The surface we want to cover belongs to an HTH merR-type domain-containing protein from Actinomycetes. One helix presents a tyrosine, a leucine and a methionine among arginines. Nearby lies a short loop with exposed backbone, and beyond that another helix carrying several charged side chains.

Here is the target: MLLDTVGRSSVEGRAGVLIGELAERTGTSERLLRYYERMGLLSPQRRPNGYRFYDRCAEESVVRIRALLAAGLPTRVIRQVLPCTAENASVLPCPGVLDALRGQLSALDERSARIASARETLVRTIAAAEGALASADPASAAMRERAQEPA

And here is our starting design, a minibinder of 92 residues: NGYRALADARYQFFLEFARGAEARSDEDPNEEEDEAYERMFRLLEELSAAISAEDAEGVRETIAEMRELIDRAGMDFLEENLRALERAYDAL

Predicted complex (target, then binder):
């Protein structure tokens, strides 16, 4: 936790550690972050010391970049919706960006509903199996008593 | 339409590809492997553009390039997702 500035004074050489911390916070590998940088979607801040620094805007950007790349948006469009793309962030995104975002949301909603349905089916299947065991076996009746969920 | 199925397959491909990129060790730099991953990112963007434009030839060509890259770079973990893309294209 405590920085090593106390005994060594080497804090300014931690540019690689900063990308490592960004990686931990976003659940994204350093190599994937470097790919985002090469694609022009992530830009390190220049420091007077000459090493790279990634601020909180970079953290929010990484999360958004991953989702938008998955949605298939081109890099030029993604830049329009990143939280720190410009100081004058009043630029409106193109209509195609909104359509792609809405499509991705709809796809996620459909997937979520499918997962919920699968979960409910599994719950019913387990209950049926437990009921069959209870009907055929006294040991299963003892297990049913522990679960105690009469219909 | 069939282009929605293509978009869904591309989405799943990207998720698996990103997981593979994250699983790579940062301790073992490999310039050729890094180039392959960068190329795949570009192919996925090209594929999305072709799908959005409903450009069947562009989709086919891009999927073919993705297969060649997977074979050359040894990205076998993407084989099932690539097959899903190929089948979605065939169903157009």
């Amino acid at each position: 936790m405590l920085l090593d500035t106390v005994g060594r004074s080497s804090v300014e050489g931690r540019a690689g550690v900063l990308i490592g911390e960004l990686a931990e916070r976003t659940g994204t590998s350093e190599r994937l972050l470097r790919y985002y940088e090469r694609m022009g979607l992530l830009s390190p801040q220049r420091r007077p010391n000459g090493y790279r620094f990634y601020d909180r805007c970079a953290e929010e950007s990484v999360v958004r970049i991953r989702a938008l790349l998955a949605a298939g948006l081109p890099t030029r469009v993604i830049r329009q919706v990143l939280p720190c793309t410009a100081e004058n962030a009043s630029v409106l995104p193109c209509p195609g960006v909104l359509d792609a975002l809405r499509g991705q949301l709809s796809a996620l909603d459909e997937r979520s509903a499918r997962i919920a349905s699968a979960r409910e089916t599994l719950v019913r299947t387990i209950a049926a199996a437990e009921g069959a065991l209870a009907s055929a076996d006294p040991a299963s009746a003892a297990m049913r008593e522990r679960a105690q969920e009469p219909a | 339409n069939g282009y929605r199925a293509l978009a869904d397959a591309r989405y799943q491909f990207f998720l698996e590809f990103a997981r593979g990129a994250e699983a790579r060790s940062d301790e073992d730099p490999n310039e050729e492997e890094d180039e392959a991953y960068e190329r795949m990112f570009r192919l996925l963007e090209e594929l999305s553009a072709a799908i959005s434009a409903e450009d069947a030839e562009g989709v086919r060509e891009t999927i073919a390039e993705m297969r060649e890259l997977i074979d050359r770079a040894g990205m076998d973990f993407l084989e099932e997702n690539l097959r899903a893309l190929e089948r979605a294209y065939d169903a157009l």

Every structure and binding outcome we will discuss is computed, and none is measured. Each variant is built on the current lead, the best design so far, and compared with it.

## Variant 1: Asp26 to Gln

We begin in a binder loop, where Asp26 forms a salt bridge with the target's Arg31 but sits near the like charge of its Glu30. Bearing Gln here, the binder is predicted to bind less strongly. It has no reliable placement, so we can only suppose that the attraction outweighs the repulsion. We keep Asp.

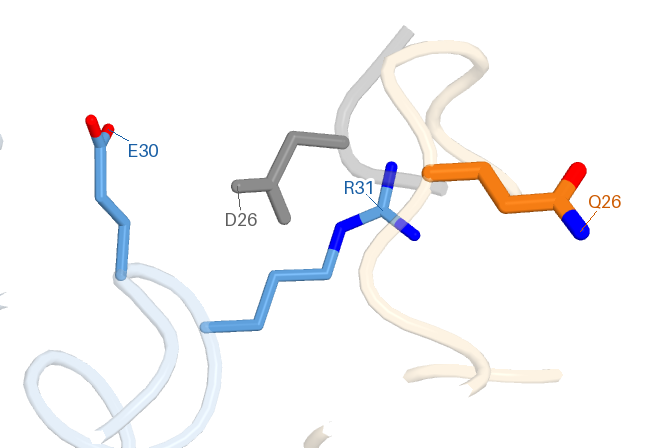
Asp26 to Gln overlaid on the earlier pose, with the old side chain gray, the new one orange, and target Glu30 and Arg31 blue. The close-ups each come from a single predicted structure, whose polar contacts are dashed; the text counts only contacts that most of the models share.

## Variant 2: Asp28 to Gln

Now look at Asp28 to Gln, in the same loop, where the binder's backbone hydrogen-bonds to target Arg31. The predicted call: about the same binding. Gln finds no lasting partner and several loop contacts with Arg31 disappear, while binder Phe41 gains contact with target Leu69. Perhaps these changes offset each other. Asp stays.

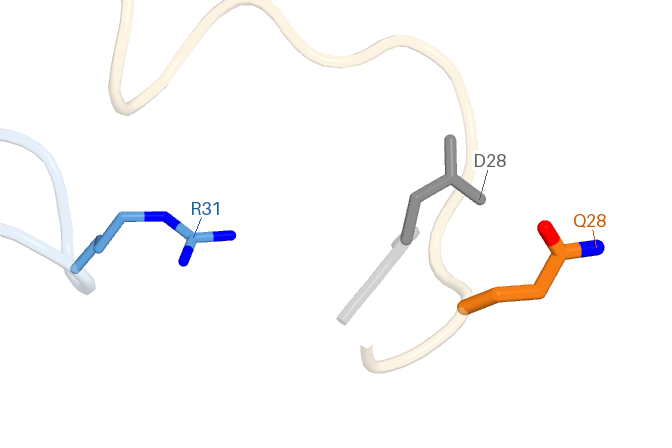
Asp28 to Gln, beside target Arg31.

## Variant 3: Glu38 to Ile

On the binder's second helix, Glu38 rests against target Tyr35 and Arg38, forming a salt bridge with the latter. When Ile is introduced, predicted binding is greatly improved. Ile still touches both residues and also reaches target Met39. A branched hydrocarbon probably suits this largely nonpolar patch well enough to repay the lost salt bridge. This becomes the current lead.

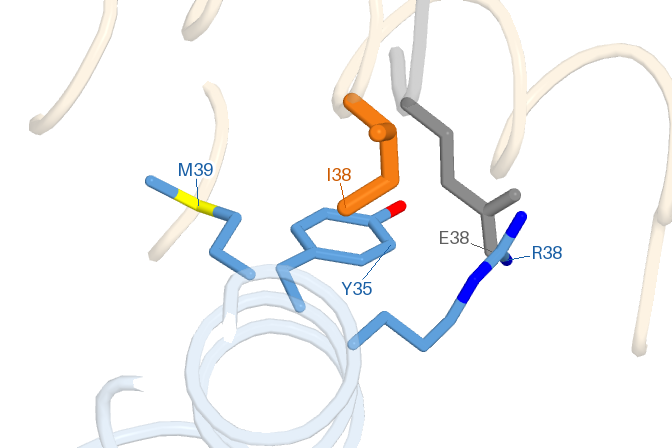
Glu38 to Ile, with target Tyr35, Arg38 and Met39.

## Variant 4: Phe14 to Leu

Over on the first helix, binder Phe14 lies against target Leu69 and Ala70. Bearing Leu instead, the binder is expected to bind more strongly. Leu touches target Leu69 and Gly72, and binder Arg10 and Tyr11 also shift their contacts toward Gly72. The smaller side chain may let this helix settle differently against the target's loop. We carry Leu14 forward with Ile38.

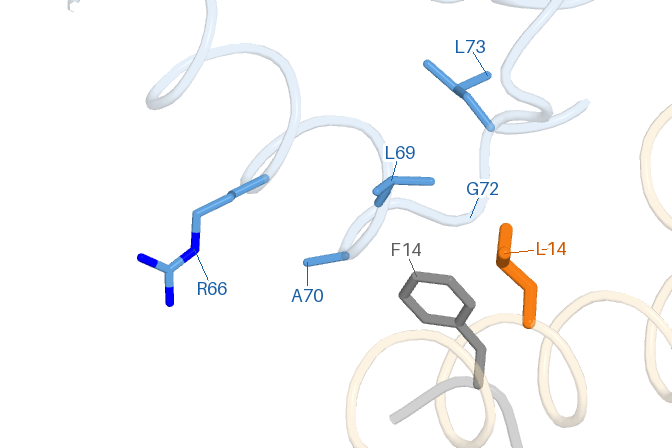
Phe14 to Leu, among target Arg66, Leu69, Ala70, Gly72 and Leu73.

## Variant 5: Asp8 to Ile, Asp26 to Gln, Glu35 to Trp

Here three acidic binder residues change together. Asp8 pairs with target Arg111 and Arg114, Asp26 hydrogen-bonds to the backbone of target Glu30 and Arg31, and Glu35 pairs with target Arg38. The prediction: much weaker binding, with no dependable bound arrangement. Removing so much negative charge opposite arginines is a plausible cause, though we cannot single out one replacement. None is kept.

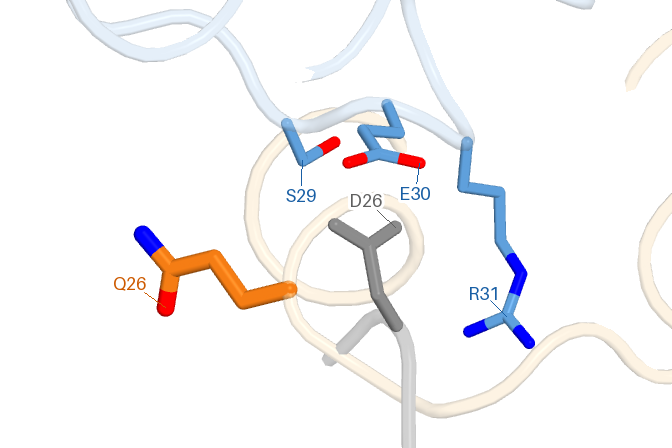
Asp26 to Gln overlaid on the earlier pose, near target Ser29, Glu30 and Arg31.

## Variant 6: Tyr11 to Ile, Glu22 to Asp, Pro29 to Phe

Binder Tyr11 spans target Ala71, Gly72, Leu108 and Arg111. Binder Glu22 touches target Leu32 and pairs with its Arg66, while binder Pro29 only grazes target Arg31. When all three replacements go in, modelled binding is weakened.

Asp22 keeps its partners and adds hydrogen bonds to target Ser29, and Phe29 remains peripheral. Ile11, however, retains only Gly72, which makes lost packing a reasonable suspect. The current lead stands.

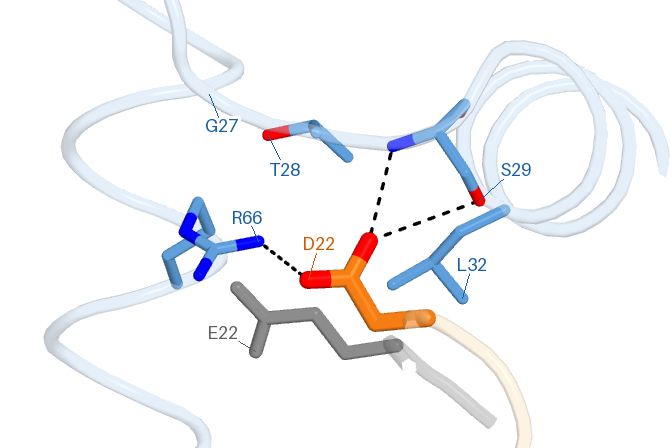
Glu22 to Asp, with target Ser29, Leu32 and Arg66.

## Variant 7: Glu45 to Gln

On the second helix, binder Glu45 hydrogen-bonds to target Thr75 and the backbone of Arg76, and forms a salt bridge with target Arg79. With Gln in its place, the binder is predicted to bind far less strongly, and it cannot be positioned with confidence. Gln is nearly the same size but neutral, which suggests that the charge matters. We keep Glu.

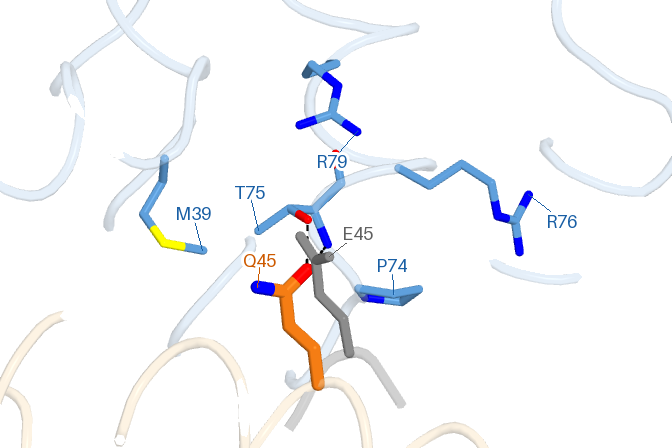
Glu45 to Gln, near target Thr75, Arg76 and Arg79.

## Variant 8: Leu15 to Tyr, Ser25 to Gln, Ser48 to Met

The binder's Leu15 touches target Ala70, its Ser25 backbone bonds to target Arg31, and its Ser48 rests on target Pro74. The computed call on replacing all three: sharply reduced binding. Met48 still meets Pro74, but Tyr15 and Gln25 hold no consistent contact, and the binder's loop loses contacts with target Glu30. The larger side chains may fit poorly, though their effects cannot be separated. We leave them behind.

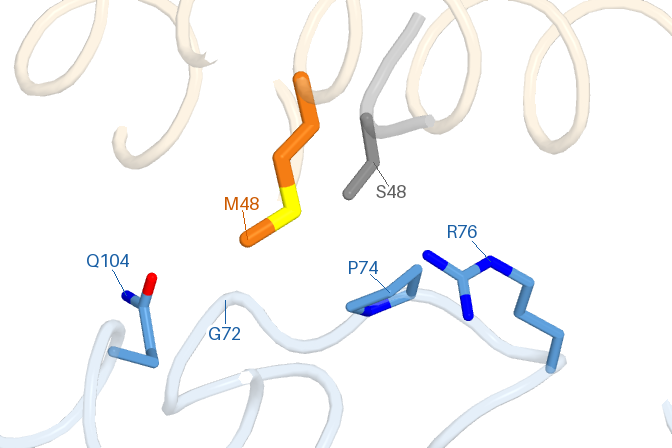
Ser48 to Met, with target Gly72, Pro74, Arg76 and Gln104.

## Variant 9: Tyr11 to Trp, Glu22 to Ile, Asp34 to Glu

Recall that binder Tyr11 reaches from the target's loop to its Leu108 and Arg111, and binder Glu22 pairs with target Arg66. Binder Asp34 pairs with target Arg31 and hydrogen-bonds to its Tyr35. When these replacements enter the current lead, predicted binding is greatly weakened. No trustworthy complex emerges, so crowding and a lost charge pair are only possibilities. Nothing carries forward.

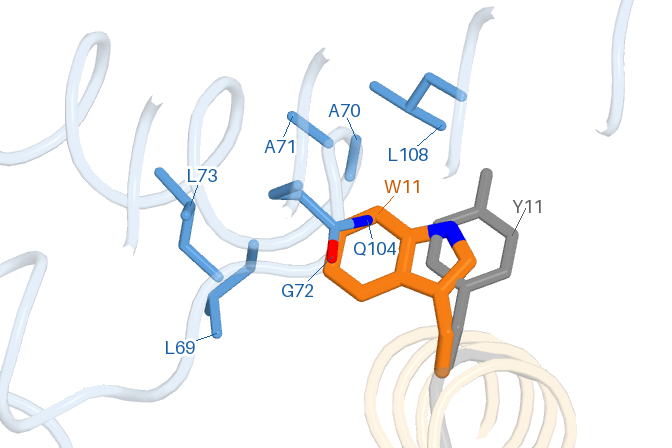
Tyr11 to Trp overlaid on the earlier pose, near target Ala71, Gly72, Gln104 and Leu108.

## Variant 10: Arg42 to Phe

From the second helix, binder Arg42 lies against target Met39 and hydrogen-bonds to the backbone of target Arg38. Bearing Phe, the binder is expected to bind much less strongly, and its placement becomes uncertain. A rigid ring cannot donate that hydrogen bond and may not fit where a flexible chain does. Arg stays.

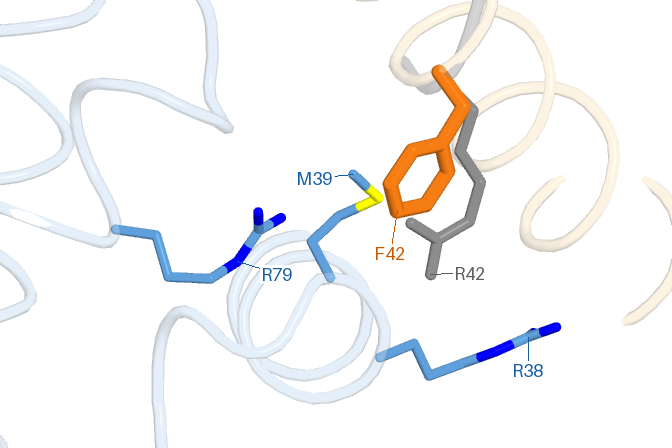
Arg42 to Phe overlaid on the earlier pose, with target Arg38, Met39 and Arg79.

## Variant 11: Glu22 to Trp

Let's change binder Glu22 alone, putting Trp where it meets target Leu32 and Arg66. The predicted call: far weaker binding, with no convincing way to sit on the target. Trp removes the salt bridge and adds considerable bulk, and either could be responsible. We keep Glu.

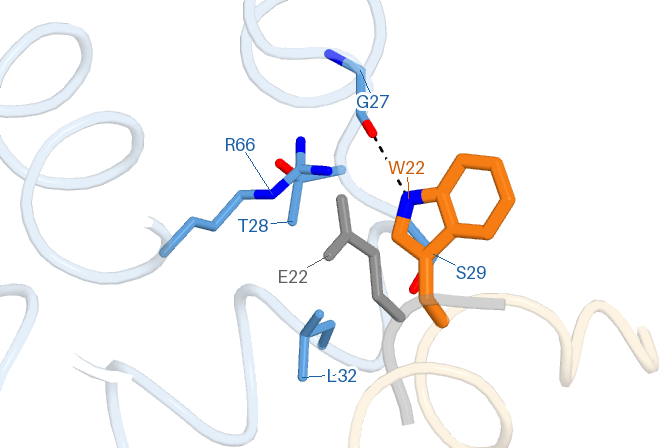
Glu22 to Trp, near target Ser29, Leu32 and Arg66.

## Variant 12: Tyr11 to Asn

What about binder Tyr11 alone, with its ring across target Ala71, Gly72, Leu108 and Arg111? When Asn is introduced, computed binding falls steeply. Asn hydrogen-bonds to target Gln104, but the packing is gone, as are binder Asp8's salt bridges. The ring probably supports its neighbours' contacts as well as its own. Tyr stays.

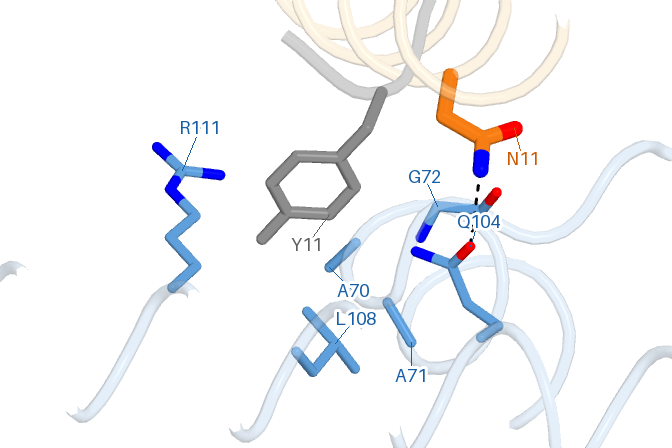
Tyr11 to Asn, with target Ala71, Gly72, Gln104, Leu108 and Arg111.

## Variant 13: Asn30 to Asp

Back in the binder's loop, Asn30 only brushes target Arg31. Bearing Asp, the binder is predicted to bind with about the same strength. Asp is just as marginal a contact, presumably too poorly placed to benefit from the opposite charge. The current lead is unchanged.

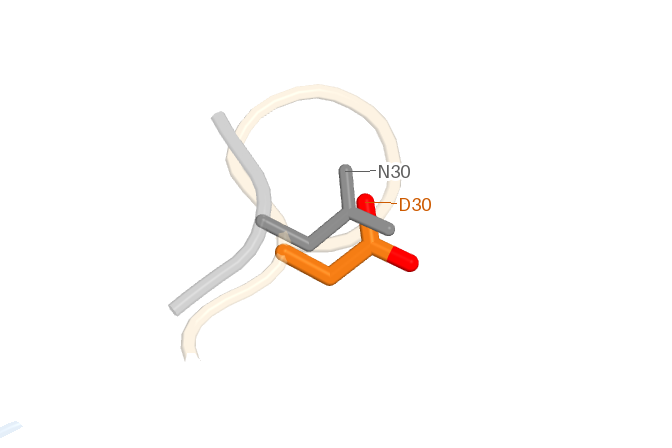
Asn30 to Asp, with no target residue near enough to draw.

## Variant 14: Glu35 to Gly

Now consider binder Glu35, which forms a salt bridge with target Arg38, cut back to Gly. The prediction: essentially no change in binding. Gly hardly reaches the arginine, so that bridge seems to contribute little, as is common for charge pairs exposed to water. With nothing gained, we keep Glu.

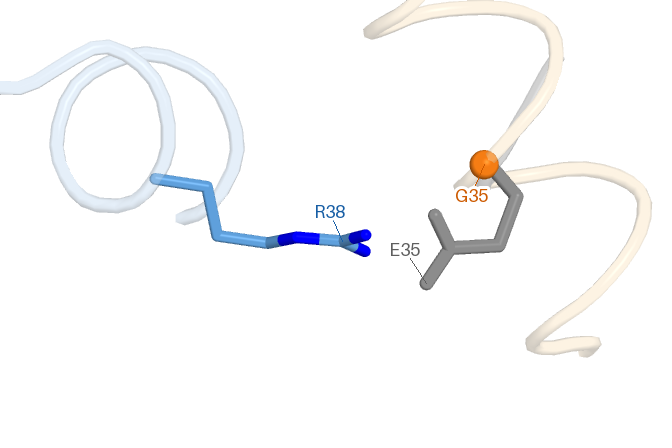
Glu35 to Gly, beside target Arg38.

## Variant 15: Tyr11 to Gln

We return to binder Tyr11, between the target's loop and its Leu108 and Arg111, with a longer amide. When Gln goes in, modelled binding is much weakened. Gln touches target Gly72 and bonds to Gln104, yet misses Leu108 and Arg111. Again, a hydrogen bond appears to be a poor trade for broad packing. Tyr remains.

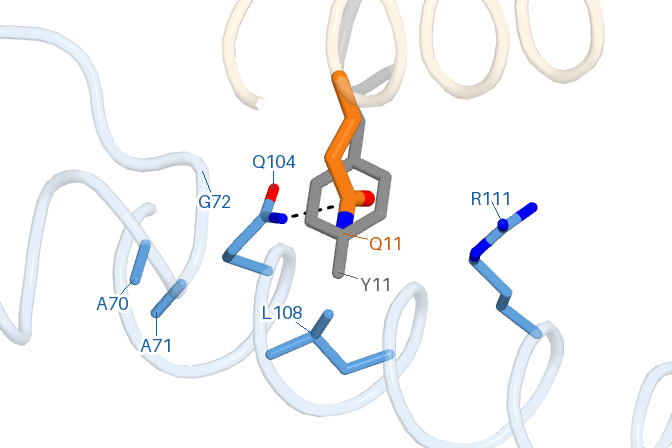
Tyr11 to Gln, with target Gly72, Gln104, Leu108 and Arg111.

## Variant 16: Leu14 to Gln, Arg24 to Leu, Glu45 to Asp

Binder Leu14 touches target Leu69 and Gly72. Binder Arg24 bonds to target Tyr35 but lies against the like charge of target Arg31, and binder Glu45 engages target Thr75, Arg76 and Arg79. Bearing all three replacements, the binder is predicted to bind more strongly.

Gln14 hydrogen-bonds to the backbone of target Leu69 and Leu73. Leu24 rests on Arg31 and Tyr35 without the repulsion. Asp45 gives up the Arg79 salt bridge, but adds a bond to the Thr75 backbone and touches target Pro74. Any of these could help, and all three pass into the current lead.

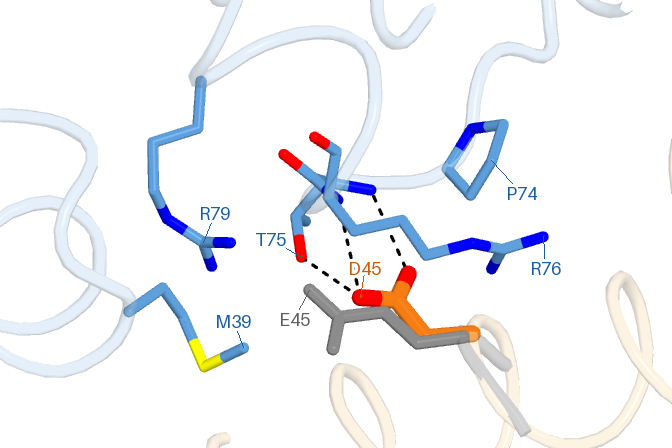
Glu45 to Asp, with target Pro74, Thr75, Arg76 and Arg79.

## Variant 17: Ala21 to Met

Look next at Met in place of binder Ala21, a first-helix residue that scarcely reaches target Leu32. The predicted call: reduced binding. Met does contact target Leu32 and Tyr35, but binder Ile38 loses target Met39, and binder Asp26 loses target Ser29. The added bulk may disturb the fit around it. We keep Ala.

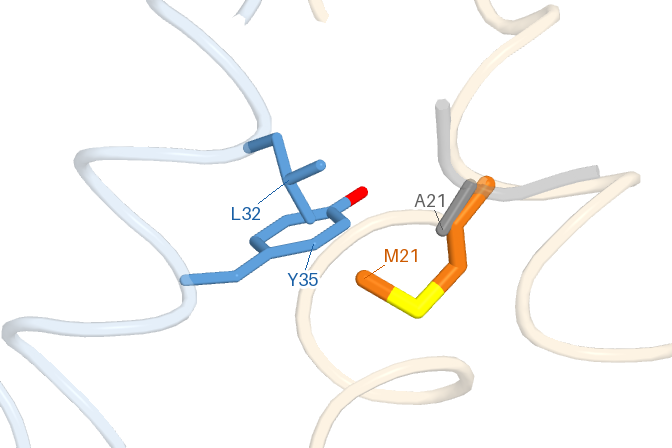
Ala21 to Met, beside target Leu32 and Tyr35.

## Variant 18: Arg10 to Ala, Tyr11 to Arg, Asp45 to Glu

The binder's Arg10 bonds to the backbone of target Gly72, its Tyr11 makes the broad contact we know, and its Asp45 bonds to target Thr75 and Arg76. When the three are replaced, predicted binding is weakened. Glu45 regains target Arg79, but Ala10 has no stable partner, and Arg11 meets only target Gly72 and Gln104. Losses along the first helix may explain this, though no replacement is isolated. None is kept.

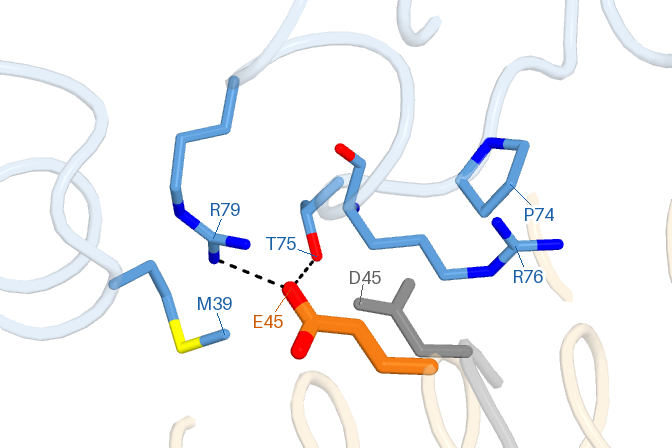
Asp45 to Glu, near target Thr75, Arg76 and Arg79.

## What this target wants

The best design overall is variant 16, predicted to bind far better than the start, with a confidently modelled interface. It differs from the start by Phe14 to Gln, Arg24 to Leu, Glu38 to Ile and Glu45 to Asp.

Here is its sequence: NGYRALADARYQFQLEFARGAEALSDEDPNEEEDEAYIRMFRLLDELSAAISAEDAEGVRETIAEMRELIDRAGMDFLEENLRALERAYDAL

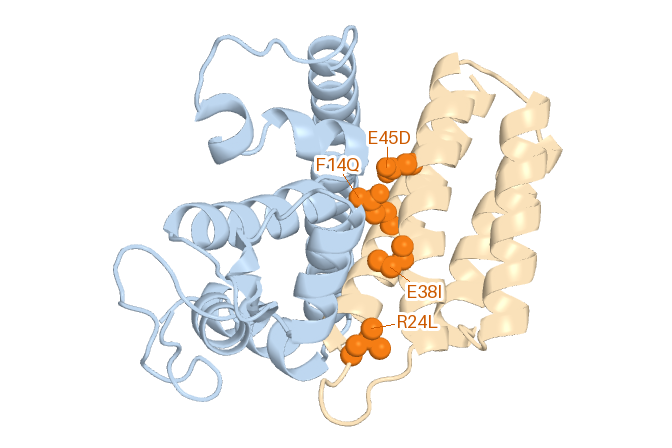
The whole final complex, with the target pale blue, the binder pale orange, and side chains that differ from the start as orange spheres.

So what do the predictions favor? Most clearly, they favor a branched nonpolar side chain at binder position 38, against target Tyr35 and Met39, along with Tyr at binder position 11 and an acid at 45. At binder position 14 they prefer Leu to Phe, and a Gln that bonds to the target's backbone does well in company with Leu24 and Asp45. They also favor keeping the binder's Glu22, Asp26 and Arg42.

They argue against trading the binder's Tyr11 ring for an amide, neutralizing its position 45, enlarging its Ala21 to Met, or putting aromatic bulk at its positions 22 and 42. Binder positions 28, 30 and 35 look more tolerant, so a charge near one of this target's arginines seems to help only where it is well placed.